Interviewer: A lone arginine sits among the glutamates of a strand in our target, a dodecin domain-containing protein from Actinomycetota.

The target is: MAVEKSIDLTATGSSIEEAVAEAVHRASLTLEGLTSFEIERIEGTIENGEAVYLVLVRISFVIKEQIHE

The starting minibinder is: SNPVDTAIVGLYDKDKGRSIEGELNIYSDDTMKIFFSLDDVKKEGFTVDELKDFADDIFRALLGVKDSEEISVDVYEEDGNLVIELRRV

Modelled complex:
Amino acid sequence: MAVEKSIDLTATGSSIEEAVAEAVHRASLTLEGLTSFEIERIEGTIENGEAVYLVLVRISFVIKEQIHE
Amino acid sequence: SNPVDTAIVGLYDKDKGRSIEGELNIYSDDTMKIFFSLDDVKKEGFTVDELKDFADDIFRALLGVKDSEEISVDVYEEDGNLVIELRRV
């Protein structure tokens, strides 16, 4: 039996592209059975003339469970 | 039409002490809209150009549109929102 689960993952970067790429990269290295990635939130924070970006990604994946009699 | 996906977007300008959140709707691999409350835009004092720049960054990052590529940007008001519609050309 396959069970679909999701987790939320945040990543930051000096650009939105960098933050998204970091999130996807980390997910691809740590999870098996990935089914989808969904961006949930994109934040830009400006302080002292510098911008830092944060993305929140929902990652879905499947886990197989052993079926008992 | 209905979006395929939605997200929350936020711009937090600590230097000027203002912030705004909006809704991102993704319709296809070439079309997005971002909605900001007109009341929030006016209250916080964001310019249309500032919001267009933020929307442009989001669009290019999510759809892999290079800085050298042209995109179509339409800005209009609808149902109390400032709407920024972006399309790959």

How do they meet?

Designer: The binder's first strand pairs with the target's backbone from Glu40 to Ile46, passing that arginine, Arg41. The following binder loop reaches target residues Glu47 to Gly49, while the binder's second helix rests on the target's Ile16 and Ile42. All structures and effects here are computed, not measured, and come from comparing predicted interfaces.

Interviewer: Is the binder mutation D15E predicted to strengthen or weaken binding?

Designer: To weaken it greatly. The binder's loop residue Asp15 hydrogen-bonds to the target backbone at Asn48 and Gly49 and lies against Glu47 and Asn48. With glutamate, no reliable complex emerges. The charge is unchanged, so the extra length probably spoils the fit.

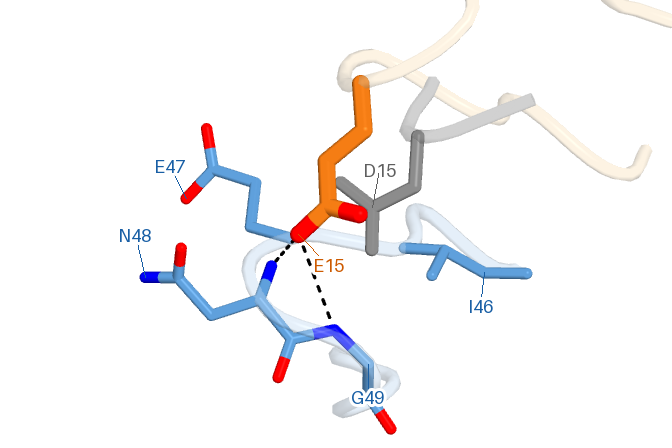
D15E beside target residues Ile46 to Gly49, with the old side chain gray, the new one orange and the target's residues blue. Dashes in these pictures mark polar contacts in a single prediction; some don't hold up in repeat predictions, and the text doesn't count them.

Interviewer: Does Y12R+E21D+I58F bind more tightly in the model than the incumbent, our best design so far?

Designer: No, far less tightly. Originally, binder Tyr12 hydrogen-bonds to target Arg41, Glu21 on the second strand forms a salt bridge with it, and helical Ile58 touches target Ile16 and Ile42. The mutant docks differently: Arg12 pairs with the target's Glu4 backbone, Asp21 with its Arg58, and Phe58 meets its Ile7 and Phe61. No single mutation can be blamed.

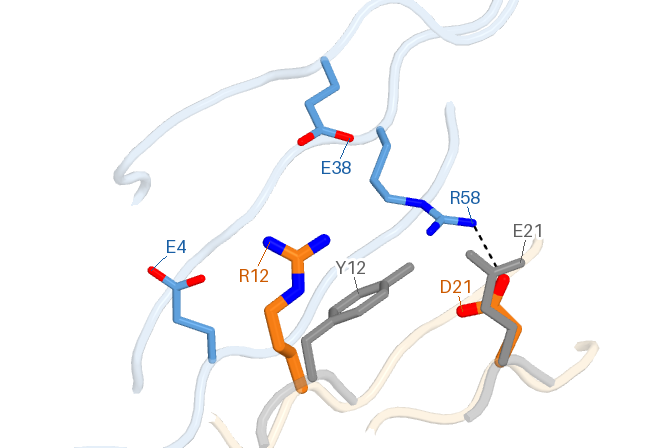
Y12R and E21D, old and new binders overlaid, with target Glu4, Glu38 and Arg58.

Interviewer: Will the target be bound less tightly after G10R+F54L?

Designer: Yes, much less tightly, by prediction. Binder Arg10 keeps glycine's backbone bonds to target Ile42 and Gly44 but brings positive charge near Arg41. In the helix, Phe54 grazes Ile42 and Gly44, whereas Leu54 grazes Ile16. The binder also loses Glu21's salt bridge and Leu62's contact with Ile42. Repulsion or altered packing could be responsible.

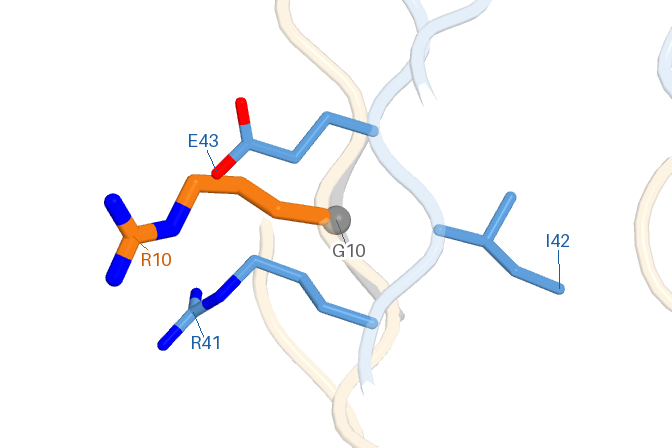
G10R with target Arg41, Ile42 and Glu43.

Interviewer: Should Y12I+D15E strengthen or weaken binding?

Designer: The prediction is much weaker binding, with no dependable placement of the binder. Tyr12's hydrogen bond to target Arg41 and Asp15's fit against the target loop are both at stake. D15E is damaging alone, so this says little about isoleucine.

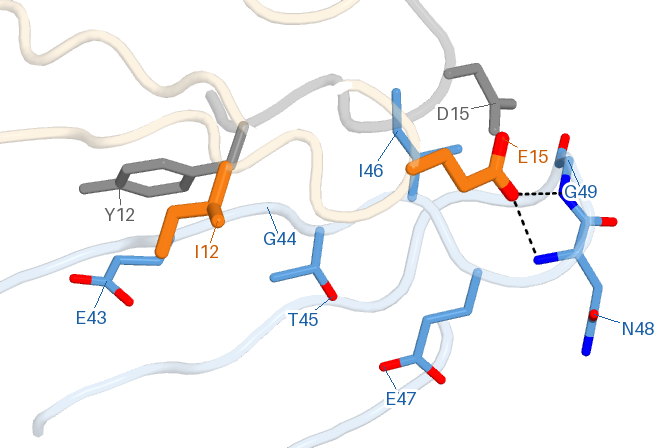
Y12I and D15E along target residues Glu43 to Gly49.

Interviewer: Is I8P+Y12V expected to bind more tightly than the incumbent?

Designer: No, far less tightly, and its position is uncertain. Binder Ile8 pairs with the backbone of target Glu40 and Ile42, as Tyr12 does with Gly44 and Ile46. Proline lacks the amide hydrogen for such pairing, making it the likelier culprit, though the mutations aren't separated.

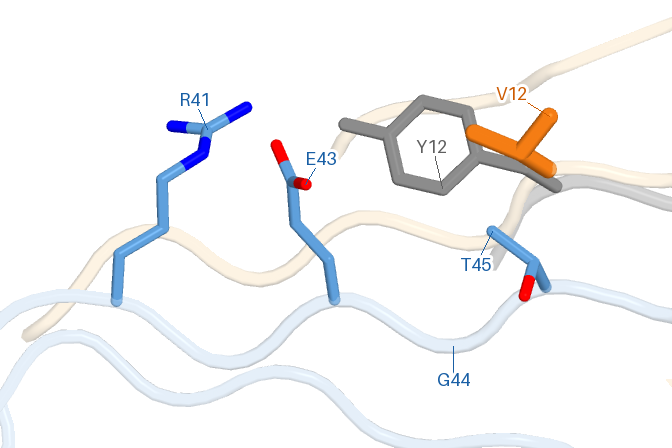
Y12V with target Arg41, Glu43, Gly44 and Thr45.

Interviewer: Does predicted binding loosen after D13I+F54N+L62Y?

Designer: Yes, greatly, and no convincing complex forms. In the incumbent, Asp13 on the first strand touches target Ile46, while helical Phe54 and Leu62 lie near Ile42. Polar asparagine and bulky tyrosine may suit that hydrophobic patch poorly, but there are no trustworthy new contacts to check.

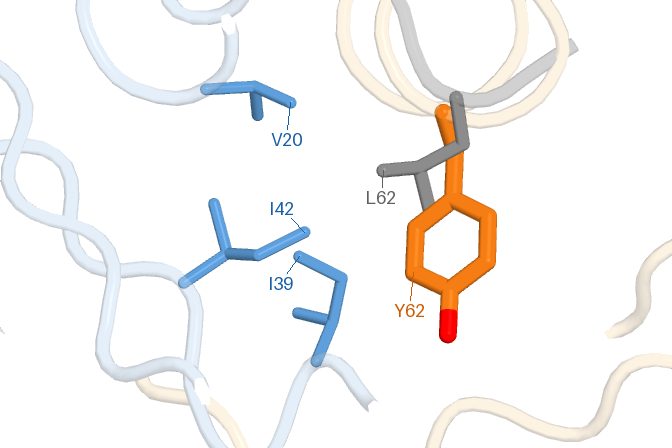
L62Y, overlaid on the earlier pose, with target Val20, Ile39 and Ile42.

Interviewer: Is D13H+L62Y predicted to strengthen or weaken binding?

Designer: To weaken it severely, again without a settled arrangement. Binder Phe54 is intact this time, so changing the residues against target Ile46 and Ile42 is enough. Tyrosine may crowd Ile42, but both candidates also replace Asp13.

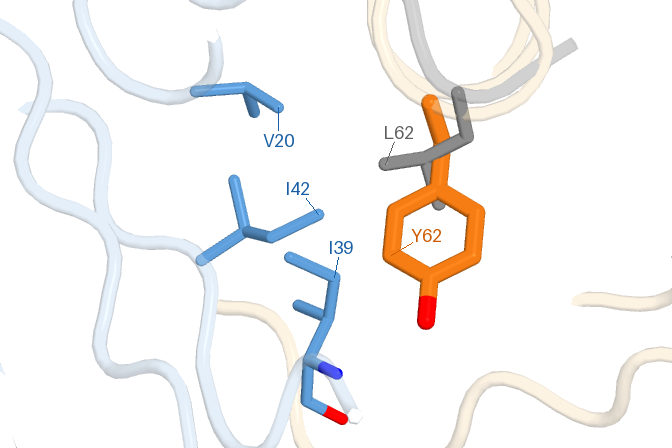
L62Y, superimposed on the earlier pose, near target Val20, Ile39 and Ile42.

Interviewer: Does I8E bind more tightly than the incumbent in the model?

Designer: Yes, more tightly. Like isoleucine, binder Glu8 pairs with the backbone of target Glu40 and Ile42 and lies against Arg41, but it adds a salt bridge to that arginine. This charge match probably explains the gain, and Tyr12 also picks up contact with target Thr45. I8E is carried forward.

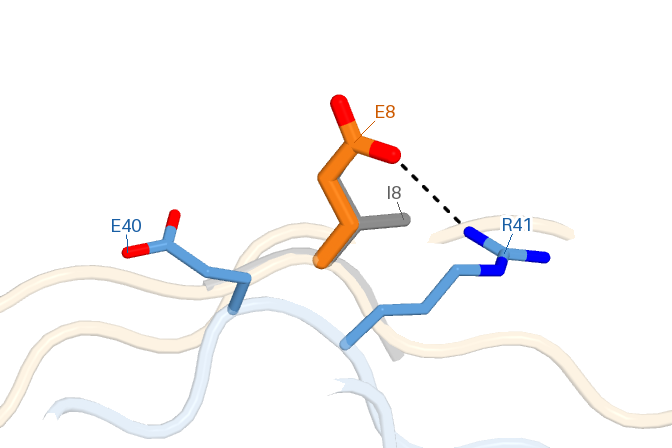
I8E with target Glu40 and Arg41.

Interviewer: Will modelled binding be less tight after Y12T+D15W+D57F?

Designer: Yes, far less tight, with no credible docking. The binder gives up Tyr12's hydrogen bond to Arg41, Asp15's bonds to the target loop, and helical Asp57's faint contact with target Ile16 and Tyr53. Tryptophan seems a poor substitute where even glutamate struggles, but its share is unknown.

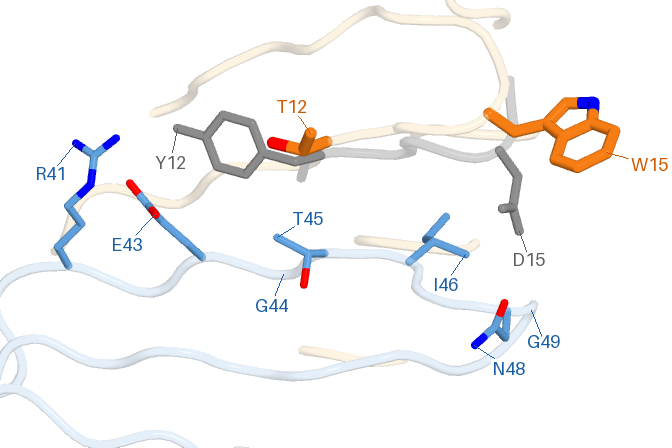
Y12T and D15W with target Arg41, Glu43 to Ile46, Asn48 and Gly49.

Interviewer: Is Y12V+A61Q expected to strengthen or weaken binding?

Designer: To strengthen it. Binder Val12, a natural strand residue, loses tyrosine's bond to Arg41 but keeps the backbone pairing and contact with target Glu43 and Thr45. In the helix, Ala61 simply touches target Ile16 and Glu17, whereas Gln61 hydrogen-bonds to Ile16's backbone and to Tyr53. Binder Leu62 gains contact with Ile16, while Ala7, Leu11 and Asp13 lose contacts. The mutations share the credit and join the incumbent.

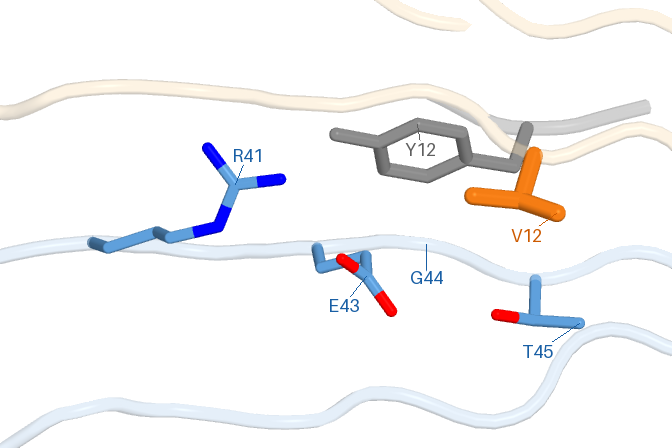
Y12V beside target Arg41, Glu43, Gly44 and Thr45.

Interviewer: Is D15H predicted to bind more tightly than that incumbent?

Designer: No, less tightly. Binder Asp15 touches target Glu47 and bonds to the backbone of Asn48 and Gly49, while histidine only brushes Ile46. A short carboxylate apparently fits this loop better than a ring.

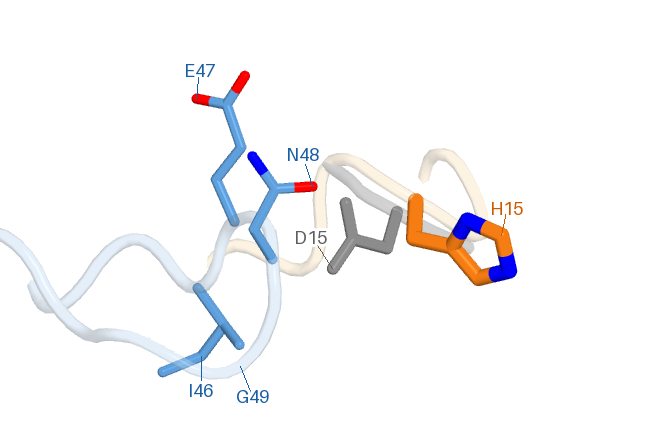
D15H with target Ile46 to Gly49.

Interviewer: Will the target be bound less tightly after A7K+G10K+D57A?

Designer: No, more tightly, the model says. On the binder's first strand, Ala7 hardly reaches the target, but Lys7 lies against Ile39 and hydrogen-bonds to its backbone. Lys10 keeps glycine's strand pairing and adds contact with target Arg41 and Glu43, despite sharing the arginine's charge. Ala57 gives up the hydrogen bond Asp57 makes to Tyr53 in the incumbent. More positive charge may suit this acidic strand, though no mutation is isolated. All three are kept.

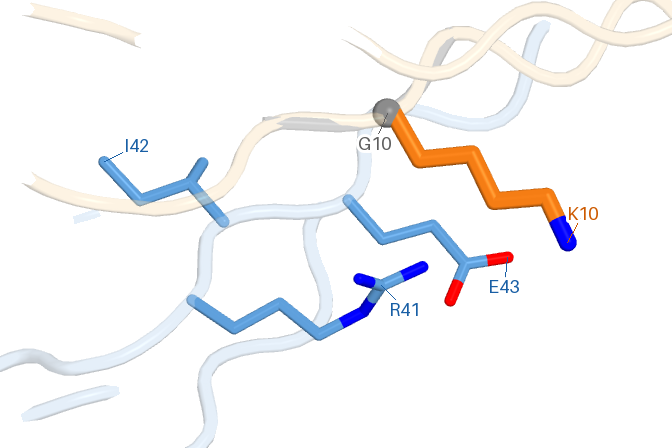
G10K with target Arg41, Ile42 and Glu43.

Interviewer: Does E8Y+D15E+Q61A strengthen or weaken predicted binding?

Designer: It weakens it sharply. Binder Tyr8 loses the salt bridge to Arg41 and the pairing with Glu40. Glu15 bonds to Asn48's backbone but not Gly49's, and Ala61 lacks glutamine's bonds to Ile16 and Tyr53. Glu21's salt bridge goes too. New hydrophobic contacts from binder Leu11, Ile58 and Leu62 apparently cannot compensate.

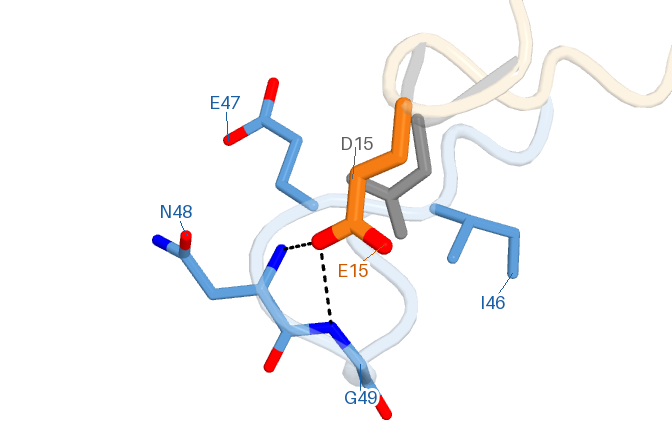
D15E near target Ile46, Glu47, Asn48 and Gly49.

Interviewer: Should Q61M bind more tightly than the incumbent?

Designer: No, the prediction is far less tightly. Binder Met61 nestles against target Ile16, Glu17, Val20 and Ile39, but loses glutamine's hydrogen bonds to the Ile16 backbone and Tyr53. As this is the only mutation, those bonds seem worth more than broader hydrophobic contact.

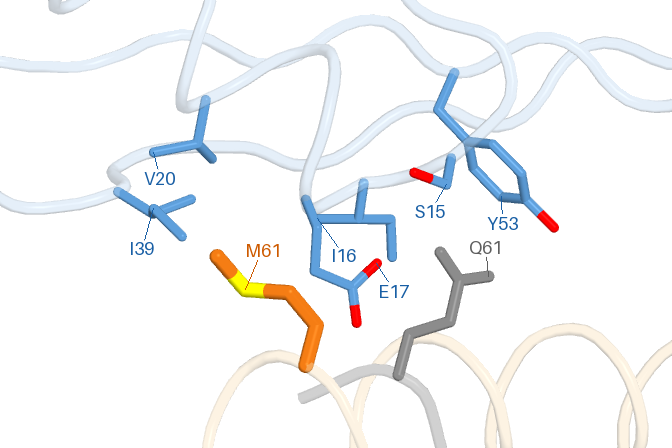
Q61M with target Ser15, Ile16, Glu17, Val20, Ile39 and Tyr53.

Interviewer: Is the target expected to be bound less tightly after V12Q?

Designer: No, about equally tightly. Binder Gln12 drops valine's contact with target Glu43 but still touches Thr45 and pairs with Gly44 and Ile46. The backbone appears to do most of the work here. The incumbent keeps valine.

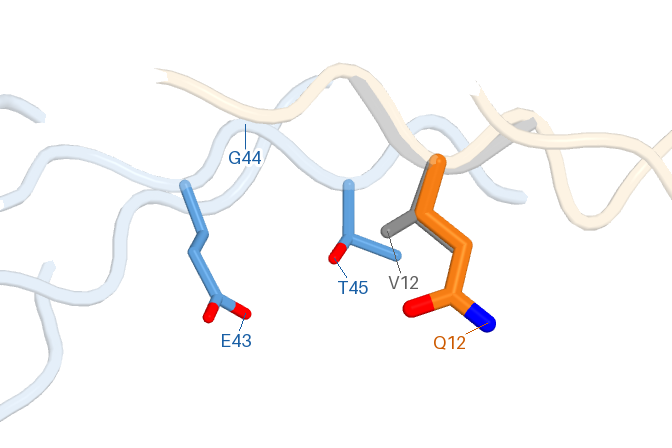
V12Q with target Glu43, Gly44 and Thr45.

Interviewer: Is E21S+Q61N predicted to strengthen or weaken binding?

Designer: To weaken it greatly. Binder Ser21 makes no lasting contact where glutamate bridges to target Arg41, and Glu8's salt bridge disappears too. Asn61 still bonds to Ile16's backbone but, being shorter, seems unable to reach Tyr53. Binder Leu62 also leaves Ile16. Either mutation could drive the loss.

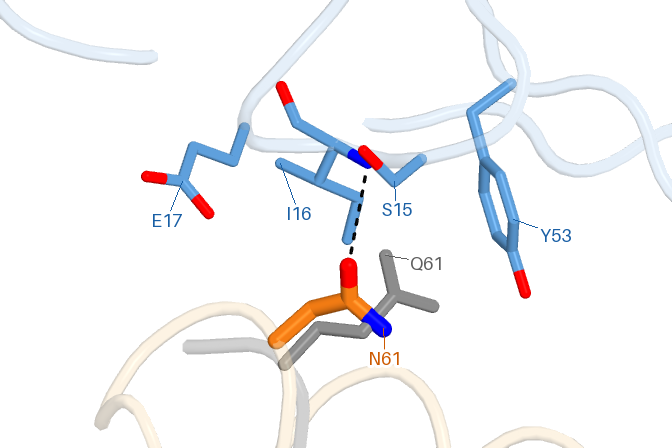
Q61N with target Ser15, Ile16, Glu17 and Tyr53.

Interviewer: Which design comes out best?

Designer: The one carrying A7K+I8E+G10K+Y12V+D57A+A61Q. Its interface is modelled with confidence, and it is predicted to bind far better than the start.

Its sequence is: SNPVDTKEVKLVDKDKGRSIEGELNIYSDDTMKIFFSLDDVKKEGFTVDELKDFADAIFRQLLGVKDSEEISVDVYEEDGNLVIELRRV

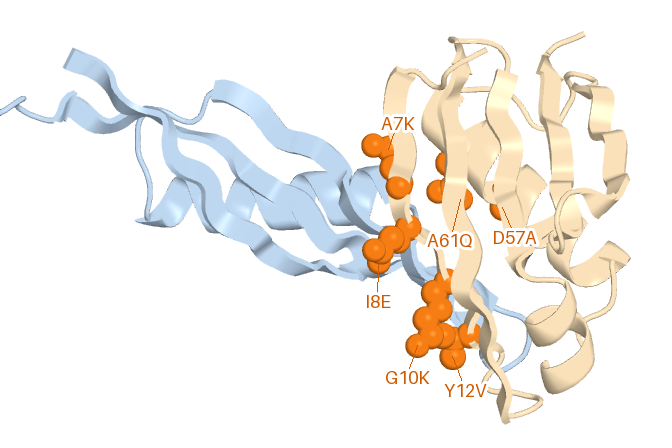
The final complex, target pale blue and binder pale orange, with side chains that differ from the start as orange spheres.

Interviewer: What does this target want from a binder?

Designer: The predictions favor a strand paired with the target from Glu40 to Ile46, through binder positions 8, 10, 12 and 14. Glutamates at 8 and 21 meet the target's Arg41, and Lys14 forms a salt bridge with its Glu47. Valine and glutamine serve equally at 12, and lysines at 7 and 10 are favored as a package with Ala57.

At either end, they favor precisely sized polar side chains: binder Asp15 for the backbone of Asn48 and Gly49, and Gln61 for the Ile16 backbone and Tyr53, with Leu62 covering Ile16 and Ile42.

They argue against glutamate or histidine at 15 and methionine at 61. Less certainly, since these come only in combinations, they discourage proline in the pairing strand, tyrosine at 62, and giving up the acidic partners of Arg41.